User: The target is a response regulator receiver domain protein from Streptomyces: MHDVLLVEDDDVIRTATSLGLADHGYRVTAAADGLEGLRLFRESAPDIALLDVMLPGLDGVSLAGRIRAESGVPVLLMSARSDPVDVVLGLEAGADDYVTKPYDVGVLVARVRALC

The starting minibinder is: DEEEEEEIRKAKELIERLEERIAKAAEKLYRAPDGDGEEKELIIAYIGFYEQLMPLLIRYLARIMERAAERRQ

Backbone model:
Amino acid sequence: MHDVLLVEDDDVIRTATSLGLADHGYRVTAAADGLEGLRLFRESAPDIALLDVMLPGLDGVSLAGRIRAESGVPVLLMSARSDPVDVVLGLEAGADDYVTKPYDVGVLVARVRALC
Amino acid sequence: DEEEEEEIRKAKELIERLEERIAKAAEKLYRAPDGDGEEKELIIAYIGFYEQLMPLLIRYLARIMERAAERRQ
Repeated sequence: MHDVLLVEDDDVIRTATSLGLADHGYRVTAAADGLEGLRLFRESAPDIALLDVMLPGLDGVSLAGRIRAESGVPVLLMSARSDPVDVVLGLEAGADDYVTKPYDVGVLVARVRALC
Repeated sequence: DEEEEEEIRKAKELIERLEERIAKAAEKLYRAPDGDGEEKELIIAYIGFYEQLMPLLIRYLARIMERAAERRQ
């Protein structure tokens, strides 16, 4: 079983995405903001991190950089269609892949599986 | 018990908010000008996204309610 950290501030999306991942056998730890995300990353040592780019507190690009500085754990960014600059900066900061919102949950699961 | 009732209430609230998002997106699509194909496509994509999330929340609510009913027996 692989552990997933999901950092997403929208509680509808966070809850539903967590359930979709859990249906595919992942154990999900979820955070509503980037600082909580960083804390849970350090506490739970997940196998992969899924980070929304636009997060309150510590943003997703900065969080990806913090995680990369401490670990080789795969990082997948979830970005709005209107944030192409943030995707480039995120990949340069060390993110391994991205998905654009709105996404297909099945595609998200496939990308998680590929990175684990 | 009290934690179970709170979990049911929260799941219902999330479902209601998701229904509201679908309704608002559908209204936005109806009002969109015919010549704005890219905006319409994005709105349609979000409706599809929200509709995809809905059964996940509904199945979750159903599971919680089944557990609560079984505990009352």

Expert: Every structure and binding outcome here is a computed prediction, not a measurement.

User: Binder F49 rests on target I13, P102 and Y103, while binder Q52 touches D104 and V105 and hydrogen-bonds to the V105 backbone. Would F49K/Q52H make it bind any differently?

Expert: Yes, far more weakly, by prediction. No reliable pose emerges. Putting charged lysine on a largely nonpolar patch may be costly, though both changes could contribute.

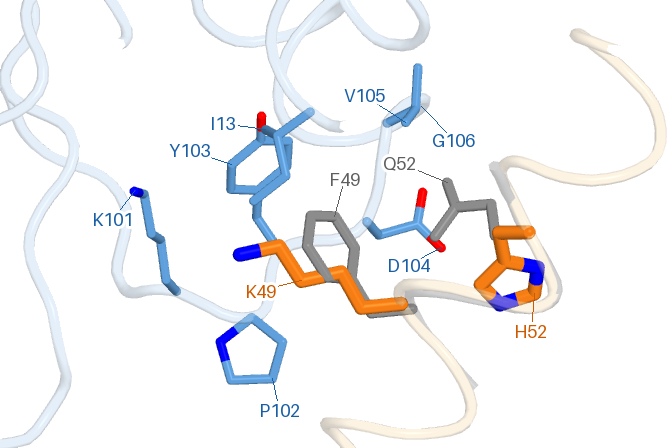
F49K/Q52H is overlaid on the earlier pose near target I13, P102 and V105, with old side chains gray, new ones orange and target residues blue. Here and below, any dashes link polar atoms that lie close in one sampled model; some don't hold up in repeat predictions, and the text doesn't count them.

User: Nearby on the second helix, binder L53 touches target I13 and A16. Can I order F49Y/Q52I/L53M without worrying about losing binding?

Expert: No, predicted binding drops. M53 keeps both contacts and binder L56 gains target L19, but Y49 loses I13 and I52 only grazes V105. Poorer packing at 52 may be part of the cost.

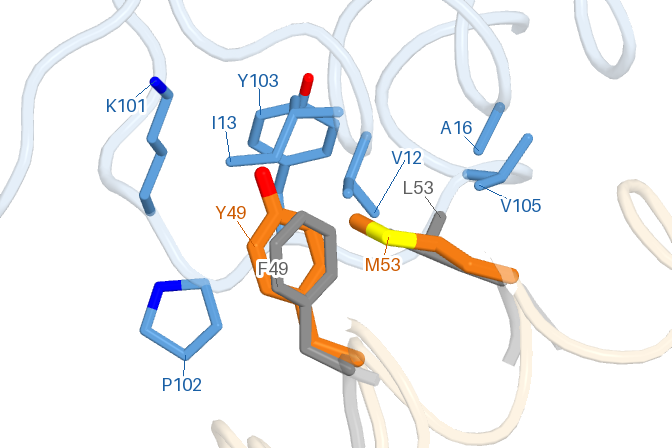
F49Y/L53M is shown near target I13, A16, P102 and Y103.

User: On the binder's first helix, L14 touches target D11, V12 and T15, and R21 touches V12 and forms a salt bridge with D10. Binder Y46 meets target P102. Does L14H/R21Q/Y46K disrupt association?

Expert: Yes, modelled association is severely disrupted. The binder has no dependable placement, perhaps because it loses a charge pair and nonpolar packing together.

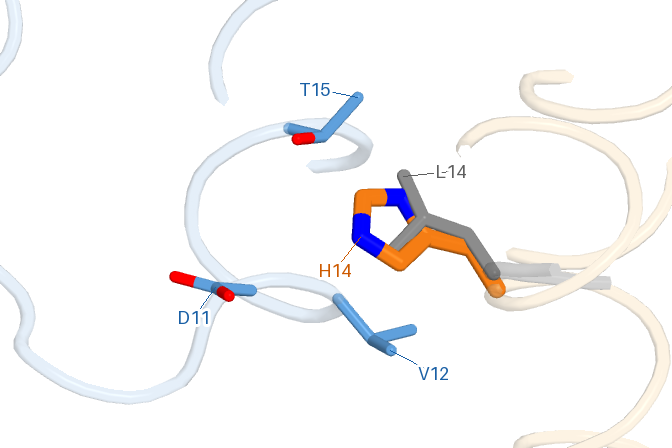
L14H appears beside target D11, V12 and T15.

User: Binder L56 lies over target G20, and L57 over T15 and A16. True or false: Y46F/L56F/L57R changes binding very little.

Expert: False; predicted binding deteriorates sharply. The new contacts are uncertain, but arginine may be too long and charged for the surface around A16.

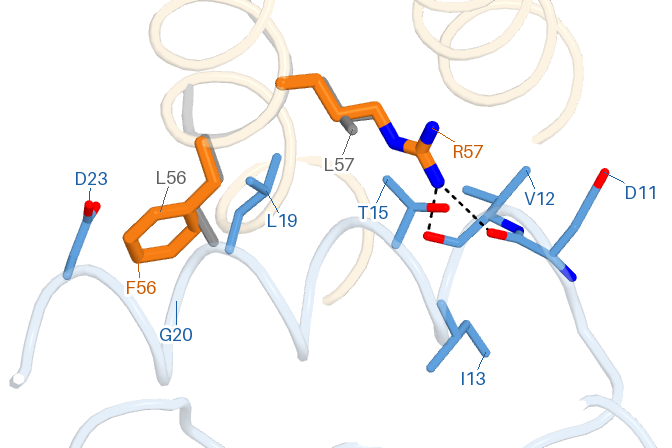
L56F/L57R is shown near target T15, L19 and G20.

User: Binder L18 leans on target V12. Real talk, is L18A/Q52E/L57Y bad news for binding?

Expert: Yes, computed binding suffers badly, and no clear pose forms. Alanine may uncover V12, glutamate may repel target D104, and tyrosine may crowd A16.

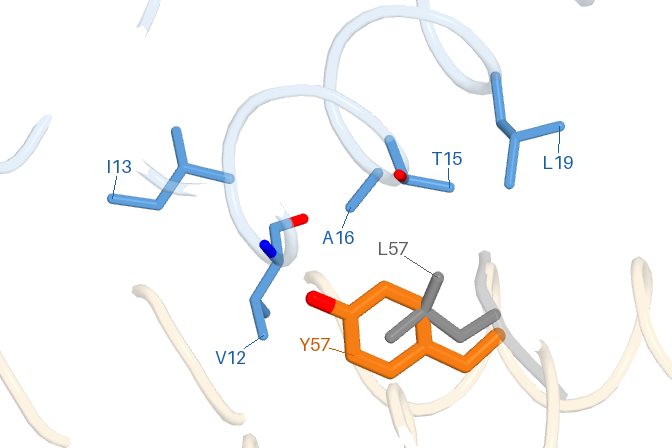
L57Y is overlaid on the earlier pose near target T15 and A16.

User: Binder R17 touches target V12 and forms a salt bridge with D11. Would R17P/Q52W leave binding any different?

Expert: Yes, it is predicted to be far weaker, with no trustworthy pose. Proline probably distorts the first helix, and tryptophan may fit poorly beside target V105.

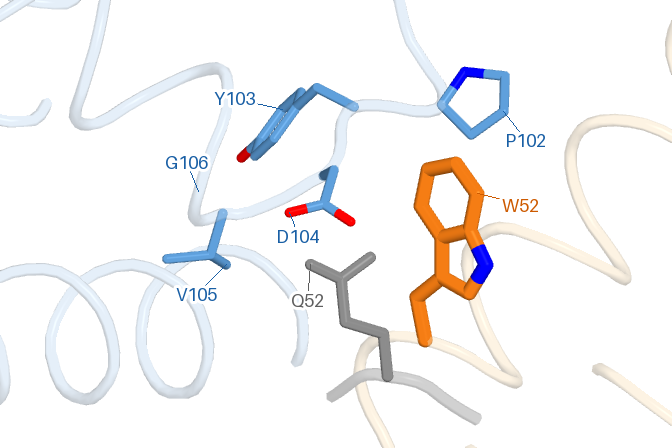
Q52W appears near target D104 and V105.

User: Q52M/L56I alters the binder residues facing target D104, V105 and G20. Can I order it without risking binding?

Expert: Yes, binding is expected to hold steady. M52 keeps its packing without the hydrogen bond, suggesting that bond is dispensable here. I56 reaches target A16, L19 and G20, while binder L57 loses T15. The starting sequence remains the best design so far.

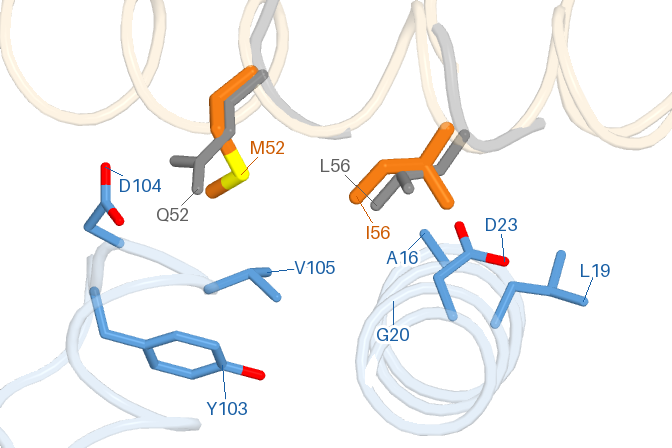
Q52M/L56I is shown with target A16, L19, G20, D104 and V105.

User: Binder A45 grazes target P102, F49 covers I13, P102 and Y103, and E66 has no lasting contact. Does A45G/F49M/E66A disrupt association?

Expert: No, predicted association improves, and this becomes the best design so far. M49 keeps P102 and Y103 but loses I13, G45 still grazes P102, and A66 stays off the target. Binder Y46 gains target K101, and Q52 gains a hydrogen bond to D104. Flexible methionine may let the helix settle against this loop, but no single change can be credited.

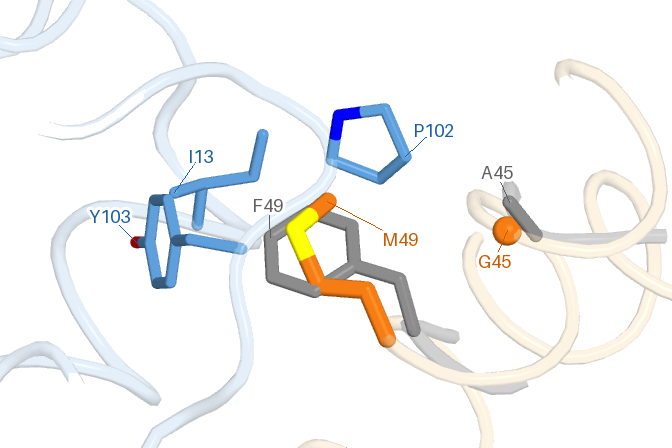
A45G/F49M appears beside target I13, P102 and Y103.

User: In that design, binder L14 and R17 meet target D11 and V12, and Y46 meets K101 and P102. True or false: adding L14F/R17M/Y46A changes binding very little.

Expert: False; modelled binding falls steeply, leaving no reliable pose. Alanine probably gives up packing against the loop, while phenylalanine may crowd the target helix.

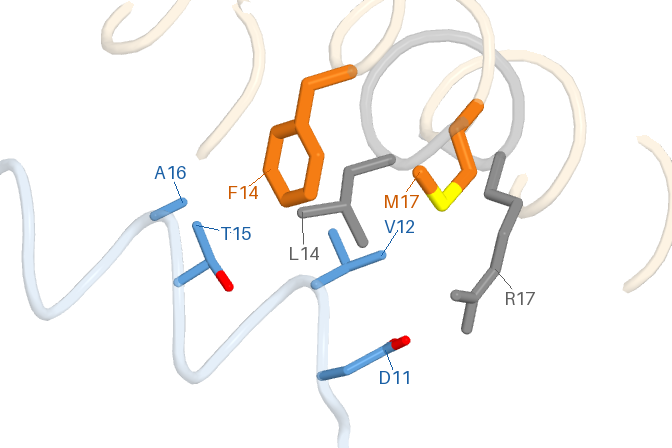
L14F/R17M is shown near target D11, V12 and T15.

User: Binder R21 pairs with target D10, L57 covers T15 and A16, and R63 brushes L19. Real talk, is R21I/L57E/R63L bad news?

Expert: Yes, predicted binding suffers greatly, and the placement is uncertain. Losing the salt bridge and burying a carboxylate near A16 are both plausible causes.

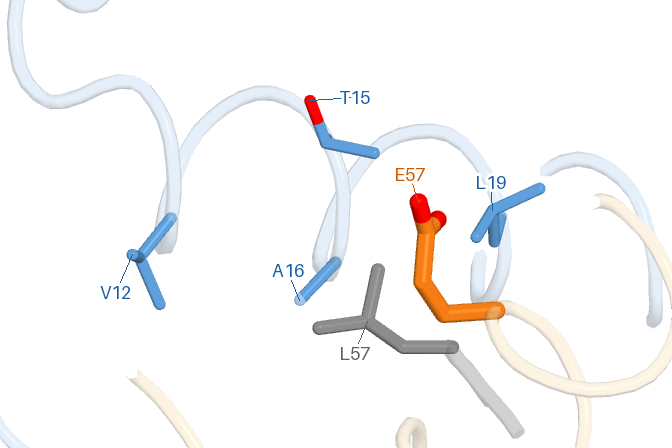
L57E appears near target T15, A16 and L19.

User: Would R17F/L57R, replacing the binder's partners for target D11 and A16, make it bind differently?

Expert: Yes, far more weakly in the prediction, with no settled pose. Every variant replacing L57 so far fares badly, which suggests leucine suits this spot, although other changes always accompany it.

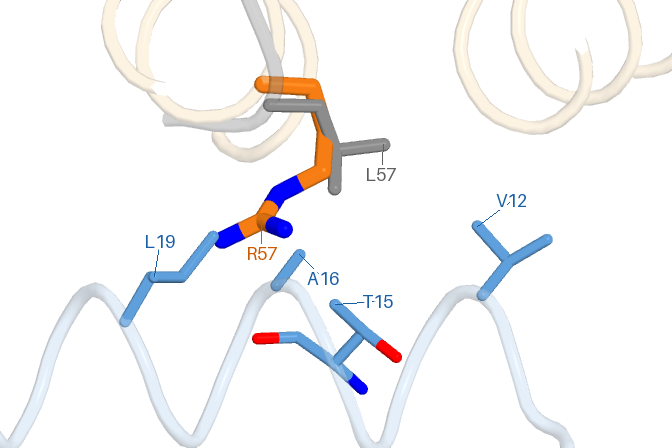
L57R is overlaid on the earlier pose near target T15 and A16.

User: Binder R17 still meets target D11 and V12, and L53 meets I13 and A16. Can I order R17E/L53M without worrying about binding?

Expert: Yes, binding is expected to improve, making this the best design so far. E17 keeps V12 but loses the salt bridge, while M53 keeps both contacts and adds target Y103. That reach may help, though L53M also appears in an earlier, poorer variant, so its neighbors may matter. The contacts don't explain any benefit from E17.

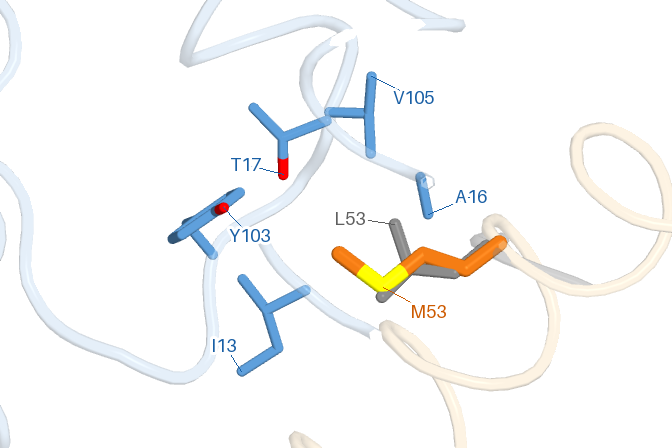
L53M is shown with target I13, A16 and Y103.

User: Binder L14 touches target D11, V12 and T15, and R63 skims L19. Does adding L14I/R63Q disrupt association?

Expert: No, computed association is essentially unaffected. I14 keeps V12 and T15 but loses D11, and Q63 makes no lasting contact. The lost contacts seem to matter little, and neither change is kept.

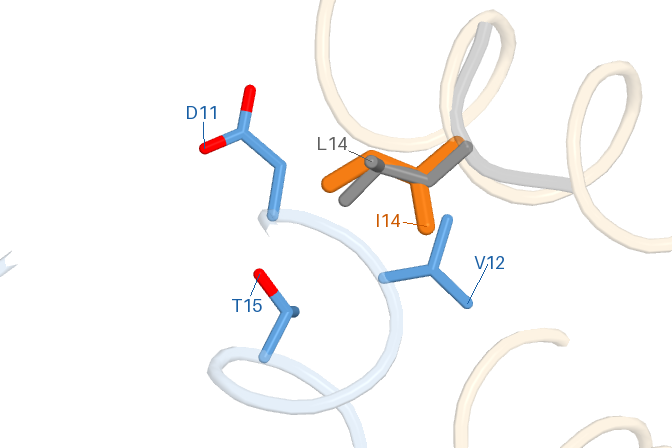
L14I appears beside target D11, V12 and T15.

User: Binder K10 and I58 have no stable target contacts, and L56 covers target G20. True or false: K10R/L56I/I58V changes binding very little.

Expert: True, as predicted. I56 touches target A16, L19, G20 and V105, and binder M53 gains V105, but L57 again loses T15. R10 and V58 stay off the target. Gains and losses may cancel, and the changes are not carried forward.

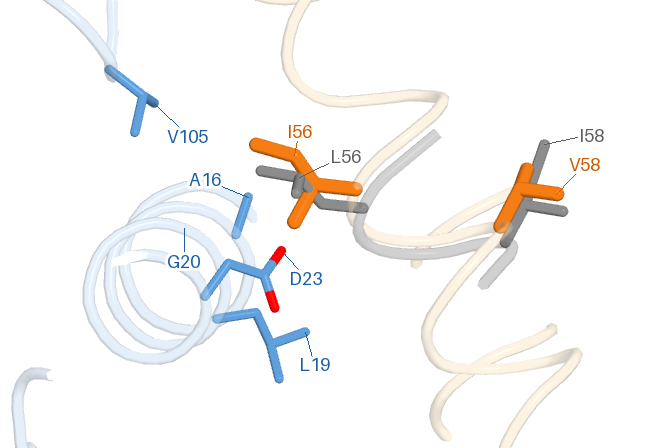
L56I/I58V is shown with target A16, L19, G20 and V105.

User: Binder L18 sits against target V12, and L42 against P102. Real talk, is L18Y/L42Q bad news?

Expert: Yes, modelled binding suffers heavily. Y18 still meets V12, but Q42 only brushes target R81, K101 and P102. Losing leucine's nonpolar contact with the proline may hurt, as may tyrosine's bulk.

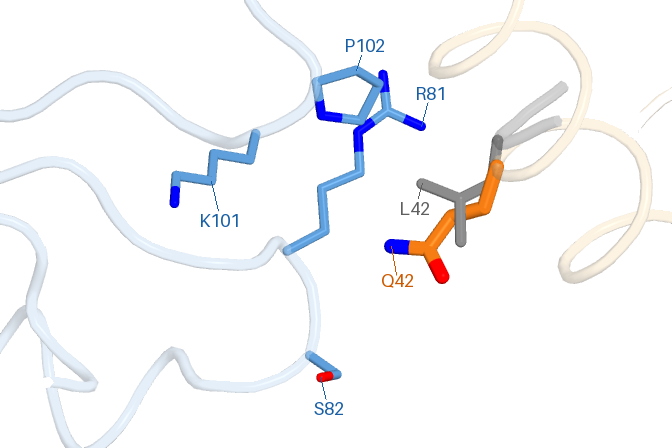
L42Q appears near target R81, K101 and P102.

User: Binder M53 touches target I13, A16 and Y103, and L56 touches G20. Would M53F/L56K make it bind any differently?

Expert: No, predicted binding is about the same. F53 trades Y103 for target V105, while K56 lies along L19, G20 and V105 and forms a salt bridge with D23. Lysine is probably tolerated because its stem packs while its charge finds a partner. Neither change is kept.

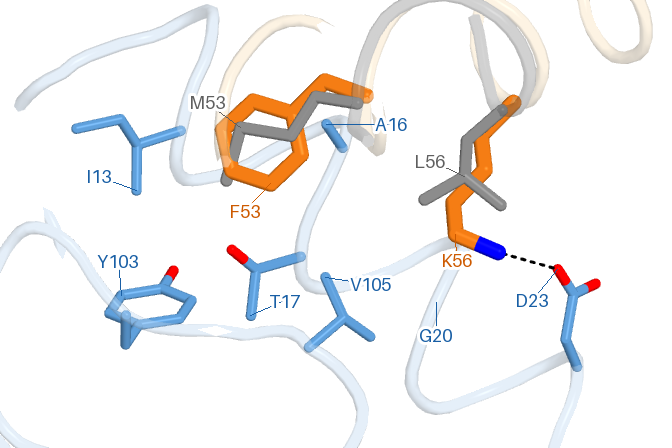
M53F/L56K is shown with target I13, A16, G20, D23 and V105.

User: Which design is best overall?

Expert: The one carrying R17E/A45G/F49M/L53M/E66A, which has a confidently modelled interface and is predicted to bind better than the start: DEEEEEEIRKAKELIEELEERIAKAAEKLYRAPDGDGEEKELIIGYIGMYEQMMPLLIRYLARIMARAAERRQ

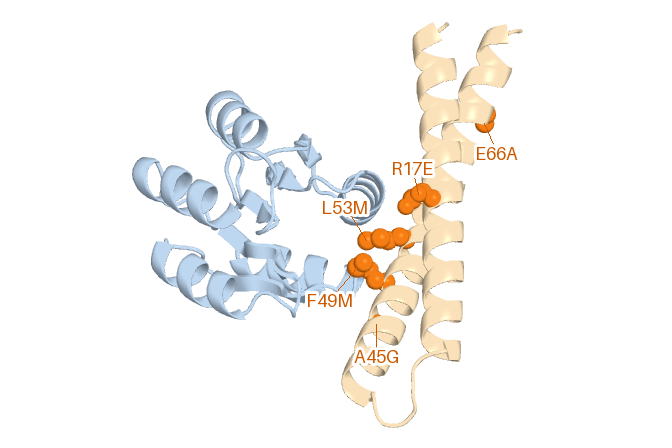
The final complex shows the target in pale blue and the binder in pale orange, with side chains that differ from the start as orange spheres.

User: What does this target want from a binder?

Expert: The predictions favor a nonpolar face covering the target helix from V12 to G20 and the loop around P102. Binder L14 and L18 cover V12, L57 covers T15 and A16, and Y60 covers L19. Binder L42, Y46 and M49 gather around P102, and M53 spans I13, A16 and Y103. Flexible methionines at 49 and 53 each accompany an improvement, though neither is tested alone.

Around that face, binder R21 and R59 pair with target D10 and D23. Position 52 seems to need a long, slender side chain against D104 and V105, such as glutamine or methionine. There is some latitude: isoleucine at 14, phenylalanine at 53, and isoleucine or lysine at 56 are tolerated, and position 17 can do without its salt bridge.

The predictions disfavor variants with charge at 49 or 57, tyrosine at 57, proline at 17, glutamine at 42, a ring at 14, or the loss of L18, R21 or Y46. Each warning rests on combined changes, so the safest reading is to preserve the nonpolar packing and keep charges near its edge.